Interviewer: What surface does this minibinder cover on its target, bacterial glycerol-3-phosphate cytidylyltransferase?

The target sequence is: MKTIITYGTFDLFHYGHVRLFKRLKALGDKLIVAVSTDEFNALKGKAAFFSYFQRAEIVEACQYVDMVVPETHWNQKAKDICKYDVSIFGMGDDWKGEFDELSVLCEVVYLDRTGEISTTEIKNNLAQPKQVGNKSGSSASNSAPAKKINK

The 92-residue starting binder is: SPEDEKLDKEVKAAAKEAKGGDYDAVIKYVLALAKRKMKSESARKYFRRKVKKFVKKNPDKDEAKAQILKWAKMLADIVEALKKFEEAAKKQ

Predicted starting complex, target first:
């Protein structure tokens, strides 16, 4: 069994988040998503529009997500990889290189948005009828998203 | 558990041998830490392969030892043995 983990705040949940989870889930059998708590975001100097509870519930509703866990500390990633027997640590390529130290524990992948999705492509796809209807490479892999998602 | 106690003992012994900064002892220490923290044999095997490959590719033992100690610290933030190891390894 291959377990994949990813991390983020996942505020204002949108199509790009669904695509990230779909692509990560396709790499293995179980996708764990670690969602930053409000307290941890505050320590990072961030604030989210939705509370941790709301963001975690929304992420858990996504069909590609098998488990949601809280992210509460900067050094949690290595602990989670060992605790959940993670095979793949995945992030969007905005983070490229930032987590390479974890590669001694498991495979580290950065999903290349220029190869599949960019900010421009996401905006164009969301603004056009066919993009809304799954143009982004059958974005739901076998179906429409499991739940209606409004950012 | 009896297995966890055995592995804790192995980590302590390896940490003691690594205190002098001996390169092979430092490698044994990080492998013992990984065995203690990683539950599956596949994860342990992956880690051992990564360390072995790194050692082969990095002939400067001082630089390689520094990186291995960083990995040991990462694992030992989960297990407290790293504090004692890092103190010993920083003594020359």
């Amino acid at each position: 069994m291959k377990t994949i983990i990813t991390y983020g705040t996942f505020d204002l949940f949108h199509y790009g988040h669904v695509r990230l989870f779909k692509r990560l889930k396709a790499l293995g059998d179980k996708l764990i998503v670690a969602v930053s708590t409000d307290e941890f975001n505050a320590l990072k100097g961030k604030a989210a529009f939705f509370s941790y509870f709301q963001r975690a519930e929304i992420v858990e509703a996504c069909q590609y997500v098998d488990m949601v866990v809280p992210e509460t500390h900067w050094n949690q990633k290595a602990k989670d990889i060992c605790k959940y027997d993670v095979s793949i640590f995945g992030m969007g390529d905005d983070w490229k290189g930032e987590f390479d130290e974890l590669s001694v524990l498991c495979e580290v992948v950065y999903l290349d948005r220029t190869g599949e999705i960019s900010t421009t492509e996401i905006k164009n796809n969301l603004a056009q009828p066919k993009q809304v209807g799954n143009k982004s490479g059958s974005s739901a892999s076998n179906s429409a998203p499991a739940k209606k998602i409004n950012k | 558990s009896p297995e966890d106690e055995k592995l804790d003992k192995e980590v302590k012994a390896a940490a003691k041998e690594a205190k002098g900064g001996d390169y092979d002892a430092v490698i044994k220490y990080v492998l013992a830490l990984a065995k203690r923290k990683m539950k599956s044999e596949s994860a342990r095997k992956y880690f051992r392969r990564k360390v072995k490959k790194f050692v082969k590719k990095n002939p400067d033992k001082d630089e390689a030892k520094a990186q291995i100690l960083k990995w040991a610290k990462m694992l030992a933030d989960i297990v407290e043995a790293l504090k004692k190891f890092e103190e010993a390894a920083k003594k020359q």

Designer: It covers two helical stretches and the residues just beyond them. One offers a hydrophobic patch at target Val104 and Leu105. The other, from target Ala78 to Lys83, carries positive charge and leads to a loop bearing Asp85. Binder helices 3 and 4 and the loop before helix 3 lie across this surface. Every structure and every effect on binding described here is computed, not measured.

Interviewer: With the start as our working design, what does Trp71Asp do in binder helix 4?

Designer: It ranks far lower. Trp71 rests against target Val104, whereas the aspartate variant has no reliable placement on the target. A short, charged side chain is probably a poor substitute for a broad ring covering a nonpolar surface.

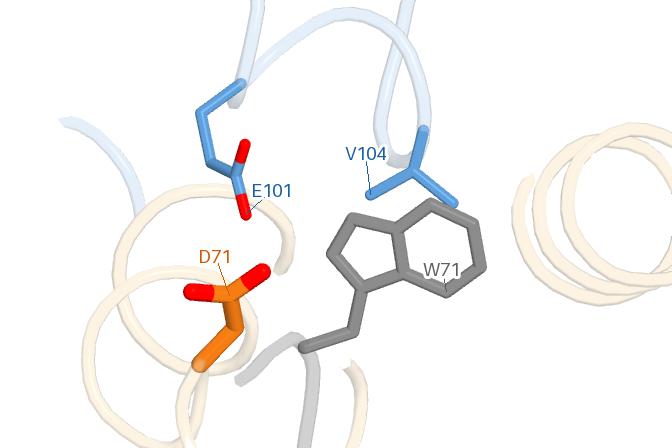
Binder Trp71Asp is overlaid on the earlier pose near target Glu101 and Val104, with the old side chain gray, the new one orange and target residues blue. The close-ups each come from a single predicted structure, whose polar contacts are dashed; the text follows the consensus of the predictions, so the two can differ.

Interviewer: How about Ser40Asn + Lys50Leu + Trp71Val?

Designer: That variant ranks much worse. In the working design, Ser40 in the binder loop hydrogen-bonds to target Asp85, while Lys50 in helix 3 joins Trp71 against target Val104. With the mutations, the binding mode becomes uncertain. Valine may be too small to replace tryptophan, but any of the three changes could contribute.

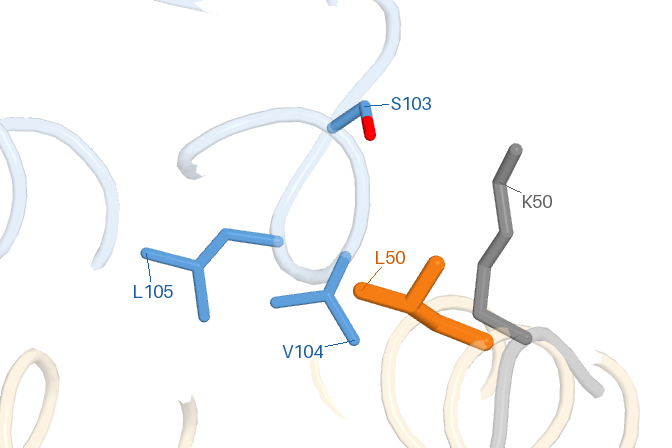
Binder Lys50Leu is shown on the earlier pose beside target Ser103, Val104 and Leu105.

Interviewer: What happens with Ile78Ala in helix 4?

Designer: It ranks higher and becomes the working design. Binder Ile78 touches target Ala78 and Lys79, and alanine keeps only the Lys79 contact. Elsewhere, binder Lys37 now meets target Cys82. A methyl group in place of a bulky, branched side chain may let the helix settle more comfortably.

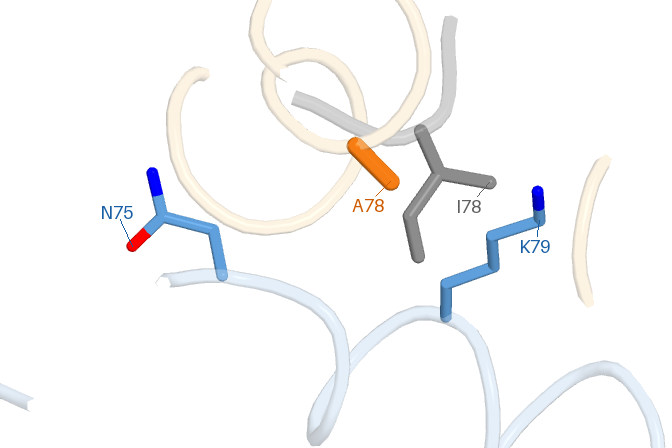
Binder Ile78Ala appears near target Asn75 and Lys79, with the old binder overlaid on the new pose.

Interviewer: And Ser40Asn alone, on that background?

Designer: It is predicted to destabilize the complex severely. Serine's hydrogen bond to target Asp85 gives way to a model with no dependable binding mode. Asparagine can also donate hydrogen bonds, but its reach and geometry may not suit this loop.

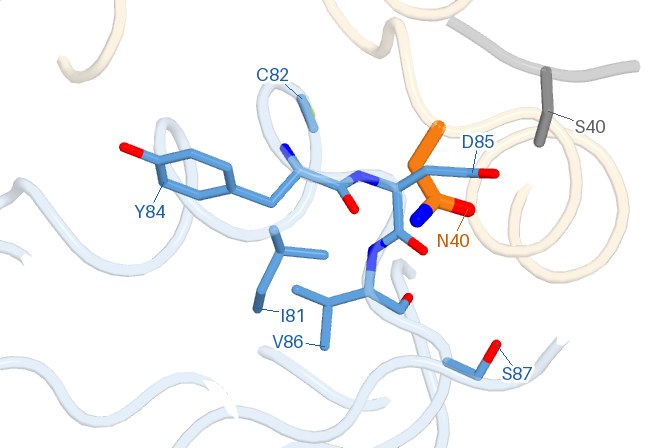
Binder Ser40Asn is placed on the earlier pose near target Ile81, Cys82, Asp85 and their neighbours.

Interviewer: What comes of Ser40His + Ala43Gln + Phe85Glu?

Designer: This one ranks better, and all three mutations carry forward. Binder His40 lies against target Asp85 in place of serine's hydrogen bond. In helix 3, Ala43 only grazes that aspartate, while Gln43 packs against it and hydrogen-bonds to the backbone of target Ile81. In helix 4, binder position 85 trades phenylalanine's contact with target His73 for glutamate's salt bridges to target Lys79 and Lys83. Binder Ala81 also gains contact with that Lys79. Both the charge pairing and the backbone bond plausibly help, though their contributions cannot be separated here.

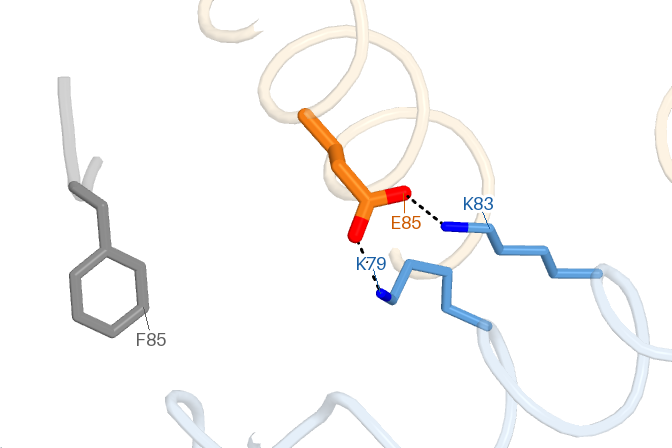
Binder Phe85Glu is shown with target Lys79 and Lys83, with the old binder superimposed on the new pose.

Interviewer: Where does Asp4Leu + Ala34Lys + Trp71His land?

Designer: It ranks far below the working design. Binder Asp4 in helix 1 and Ala34 in helix 2 make no consistent target contact, while Trp71 covers target Val104. The variant cannot be placed with confidence. Exchanging tryptophan for a smaller, more polar ring is a likely cause, although the other mutations could disturb the binder's own fold.

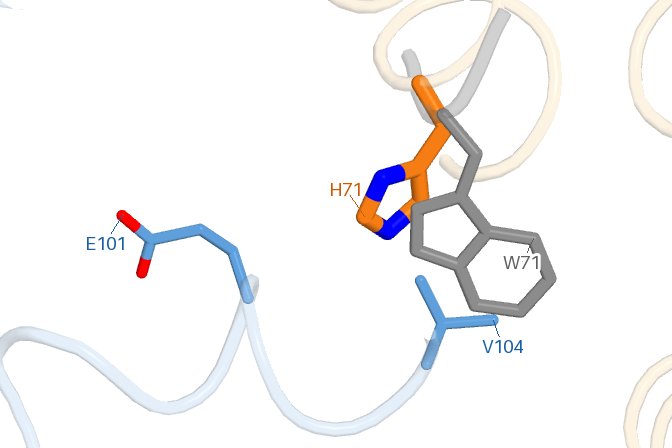
Binder Trp71His is overlaid on the earlier pose beside target Glu101 and Val104.

Interviewer: What about Leu82Tyr in helix 4?

Designer: It ranks much lower. Leu82 lies against target Lys79 and Lys83, whose long carbon chains offer a nonpolar surface despite their charged tips. Tyrosine keeps only Lys79, and binder Tyr46 loses its hydrogen bond to the backbone of target Glu107. The larger ring may shift the binder enough to affect the other side of the interface.

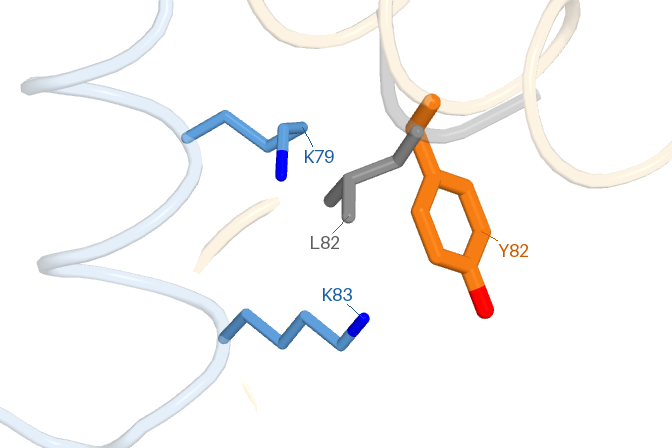
Binder Leu82Tyr is shown with target Lys79 and Lys83.

Interviewer: And Leu82Lys?

Designer: The prediction is a strongly destabilized complex. Where leucine fits against both target lysines, this variant finds no convincing arrangement. Adding a positive charge beside them probably causes repulsion.

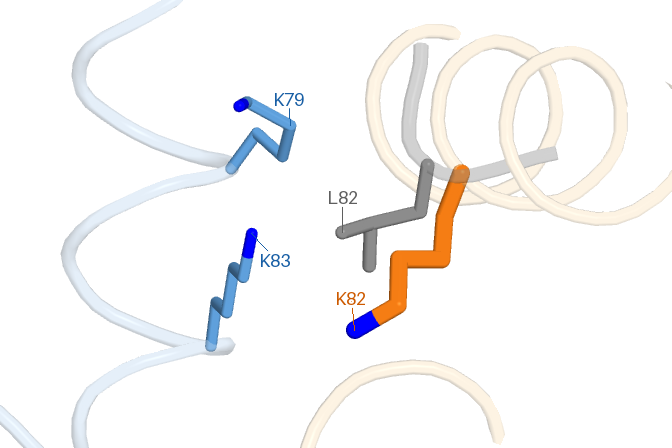
Binder Leu82Lys is set on the earlier pose next to target Lys79 and Lys83.

Interviewer: How does Gln43Glu fare in helix 3?

Designer: It ranks far worse. Gln43 bonds to the backbone of target Ile81 and touches target Asp85, but with glutamate the binder's position is unresolved. Although similar in shape, glutamate lacks the amide that can donate a hydrogen bond to a backbone carbonyl, and its charge probably repels the aspartate.

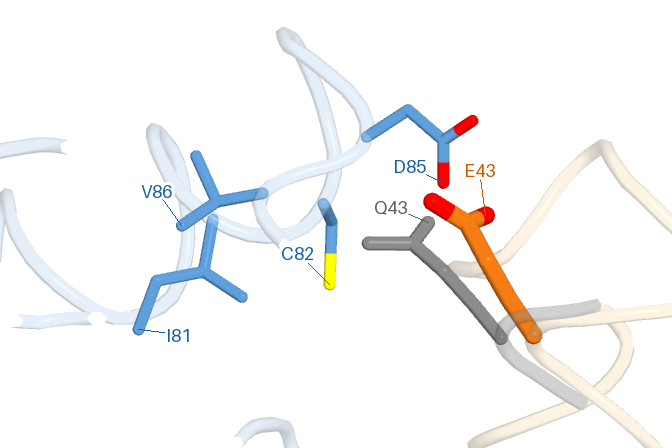
Binder Gln43Glu is overlaid on the earlier pose among target Ile81, Cys82, Asp85 and Val86.

Interviewer: What does Leu82Phe give?

Designer: A variant that ranks much lower. Leucine's contacts with target Lys79 and Lys83 shrink to a glancing touch on Lys79. Phenylalanine is hydrophobic too, so shape seems to matter here, with a branched side chain fitting better than a flat ring.

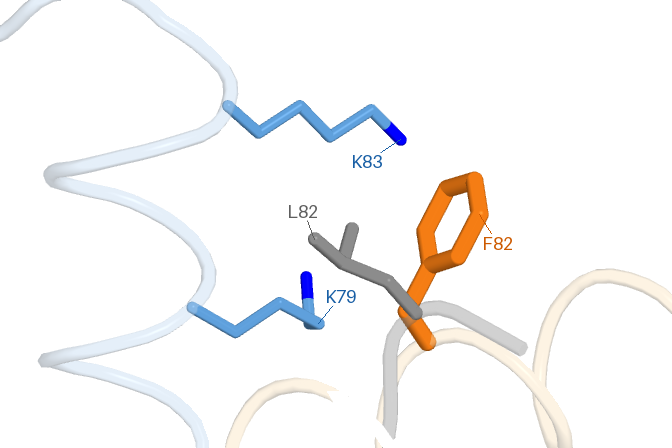
Binder Leu82Phe appears beside target Lys79 and Lys83.

Interviewer: What is the result for His40Ser + Gln43Asp + Trp71Glu?

Designer: Together they are predicted to destabilize the complex greatly. The replaced binder residues engage target Asp85, Ile81 and Val104, and no trustworthy pose emerges without them. One new acid would sit near the target's aspartate and another on its hydrophobic patch. Both look unfavorable, but neither is isolated.

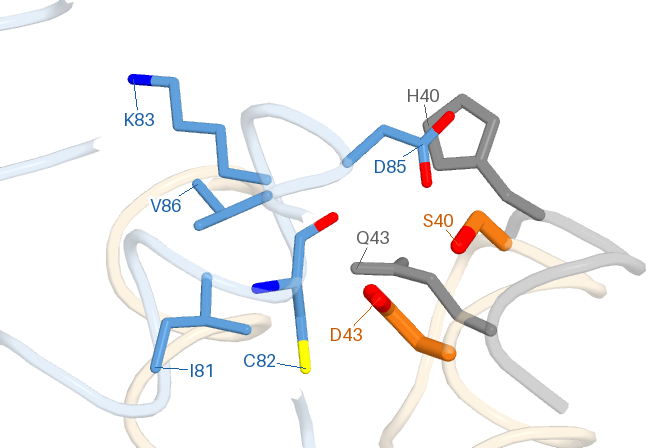
Binder Gln43Asp + His40Ser is shown on the earlier pose near target Ile81, Cys82, Lys83, Asp85 and Val86.

Interviewer: And His40Lys in the loop?

Designer: It ranks far worse. Lysine lies against target Asp85 just as histidine does, so the contacts don't explain the drop. Placing opposite charges close together does not guarantee a salt bridge, and none is predicted here.

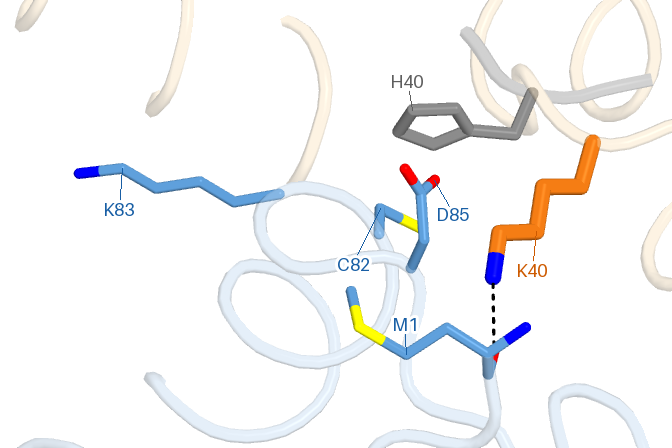
Binder His40Lys is drawn with target Met1, Cys82, Lys83 and Asp85.

Interviewer: How does Ala81Asp in helix 4 compare?

Designer: It ranks much lower. Both side chains touch target Lys79, but aspartate forms no salt bridge. A contact between binder Ala78 and target Ala78, present in the current working design, also disappears. The helix may sit too close here to accommodate a larger, charged group.

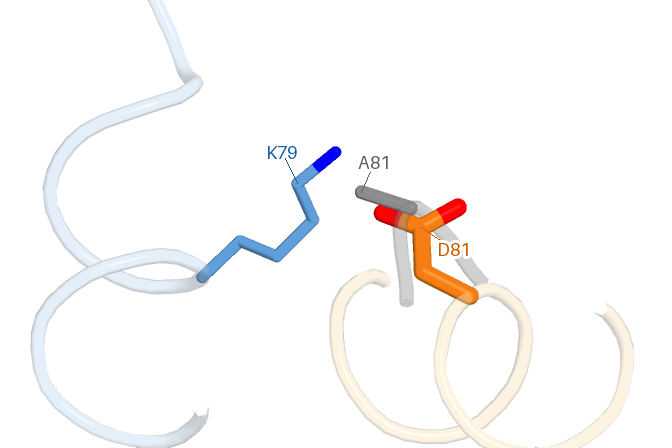
Binder Ala81Asp is shown beside target Lys79, with the old binder overlaid on the new pose.

Interviewer: What about Lys37Ala in helix 2?

Designer: It ranks far higher and becomes the working design. Just before this mutation, binder Lys37 no longer has a consistent target contact, whereas Ala37 sits against target Cys82. Alanine favors helices and suits close nonpolar packing. Removing a positive charge near the target's lysine-bearing helix may also help.

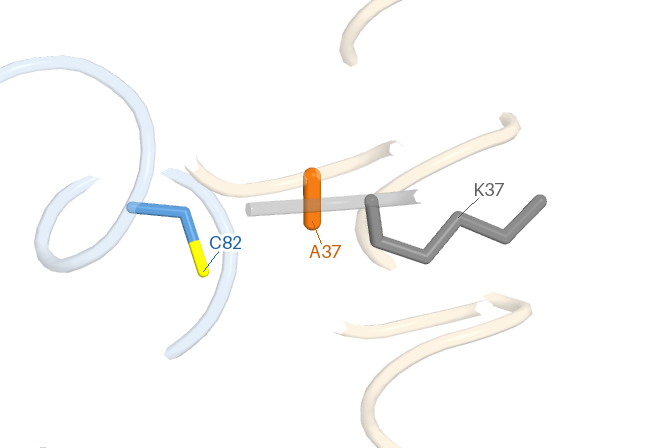
Binder Lys37Ala appears next to target Cys82.

Interviewer: How does Gln43Phe + Phe47Trp + Leu82Asp do?

Designer: That combination ranks far worse. In the working design, Gln43 bonds to the backbone of target Ile81, Phe47 in helix 3 covers target Val104 and Leu105, and Leu82 meets target Lys79 and Lys83. The variant has no well-defined placement. Losing a hydrogen bond donor, enlarging a ring and replacing a nonpolar side chain with an acid could each play a part.

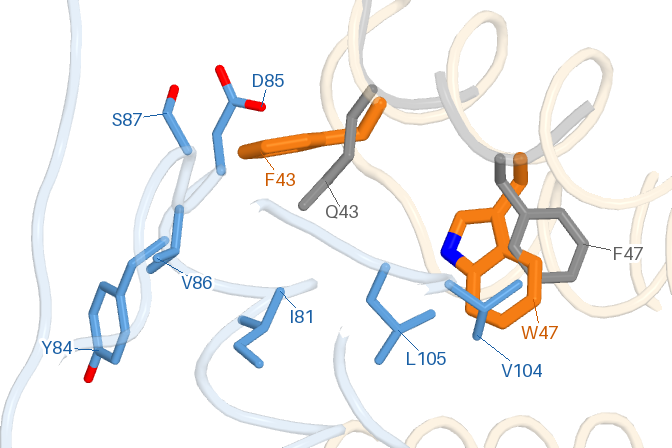
Binder Gln43Phe + Phe47Trp is overlaid on the earlier pose near target Ile81, Asp85, Val104 and Leu105.

Interviewer: What does Lys50Met do in helix 3?

Designer: The ranking is essentially unchanged, so lysine stays. Both side chains rest on target Val104, which suggests that this contact relies on lysine's carbon chain more than its charge.

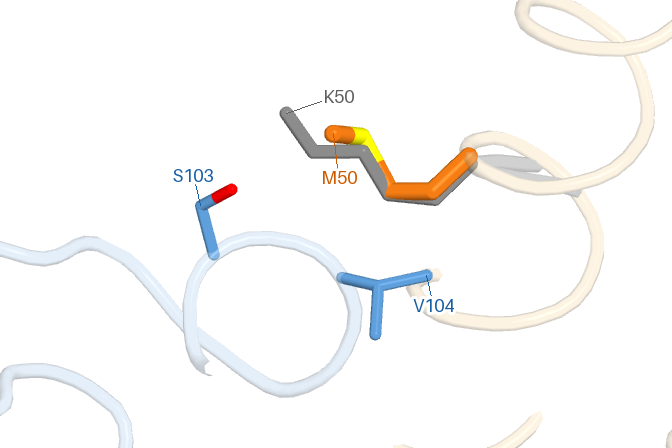
Binder Lys50Met is shown with target Ser103 and Val104.

Interviewer: And Phe47Ile?

Designer: It ranks about level, and phenylalanine stays. Isoleucine keeps the contact with target Val104 but loses Leu105. Meanwhile, binder Leu75 reaches that Leu105, and binder Gln43 regains contact with target Asp85. These adjustments may compensate for the smaller side chain.

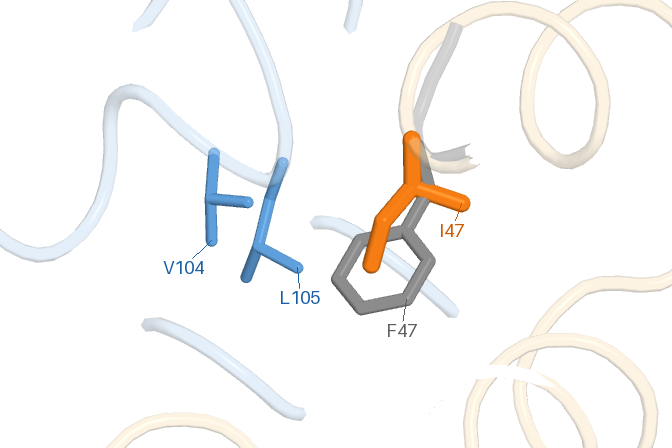
Binder Phe47Ile is drawn beside target Val104 and Leu105.

Interviewer: Which design is best overall?

Designer: The one carrying Lys37Ala + Ser40His + Ala43Gln + Ile78Ala + Phe85Glu. It ranks far higher than the start, and its interface is predicted with confidence.

Its sequence is: SPEDEKLDKEVKAAAKEAKGGDYDAVIKYVLALAKRAMKHESQRKYFRRKVKKFVKKNPDKDEAKAQILKWAKMLADAVEALKKEEEAAKKQ

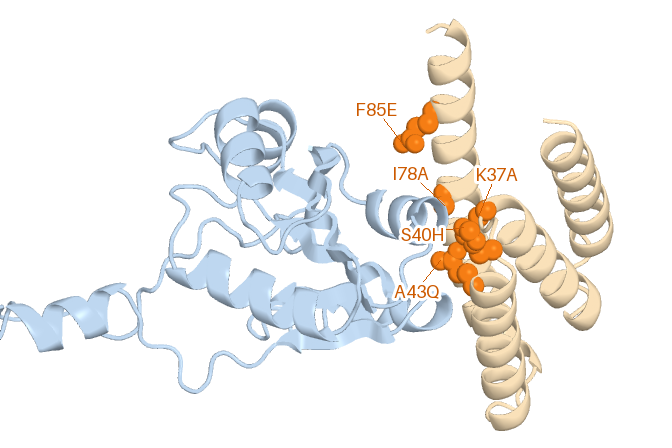
The whole final complex shows the target in pale blue and the binder in pale orange, with side chains that differ from the start as orange spheres.

Interviewer: So what does this target want from a binder?

Designer: The predictions favor nonpolar cover over target Val104 and Leu105, supplied by binder Tyr46, Phe47, Lys50, Trp71 and Met74, with Tyr46 also bonding to the backbone of target Glu107. Binder position 47 tolerates isoleucine and position 50 methionine. Every variant replacing Trp71 ranks far lower, though only aspartate is examined alone.

Along the target helix from Ala78 to Lys83, they favor small alanines at binder positions 37, 78 and 81, and leucine at 82. Binder Glu85 pairs with target Lys79 and Lys83, although its separate benefit is unknown. Toward the target loop, they favor a neutral amide at binder position 43 to bond with the backbone of target Ile81, alongside binder His40 against target Asp85.

By the same predictions, the binder should avoid acids at 43, 71 and 81, asparagine or lysine at 40, and phenylalanine, tyrosine or lysine at 82. Even beside a charged target residue, an opposite charge appears useful only where the side chain also fits.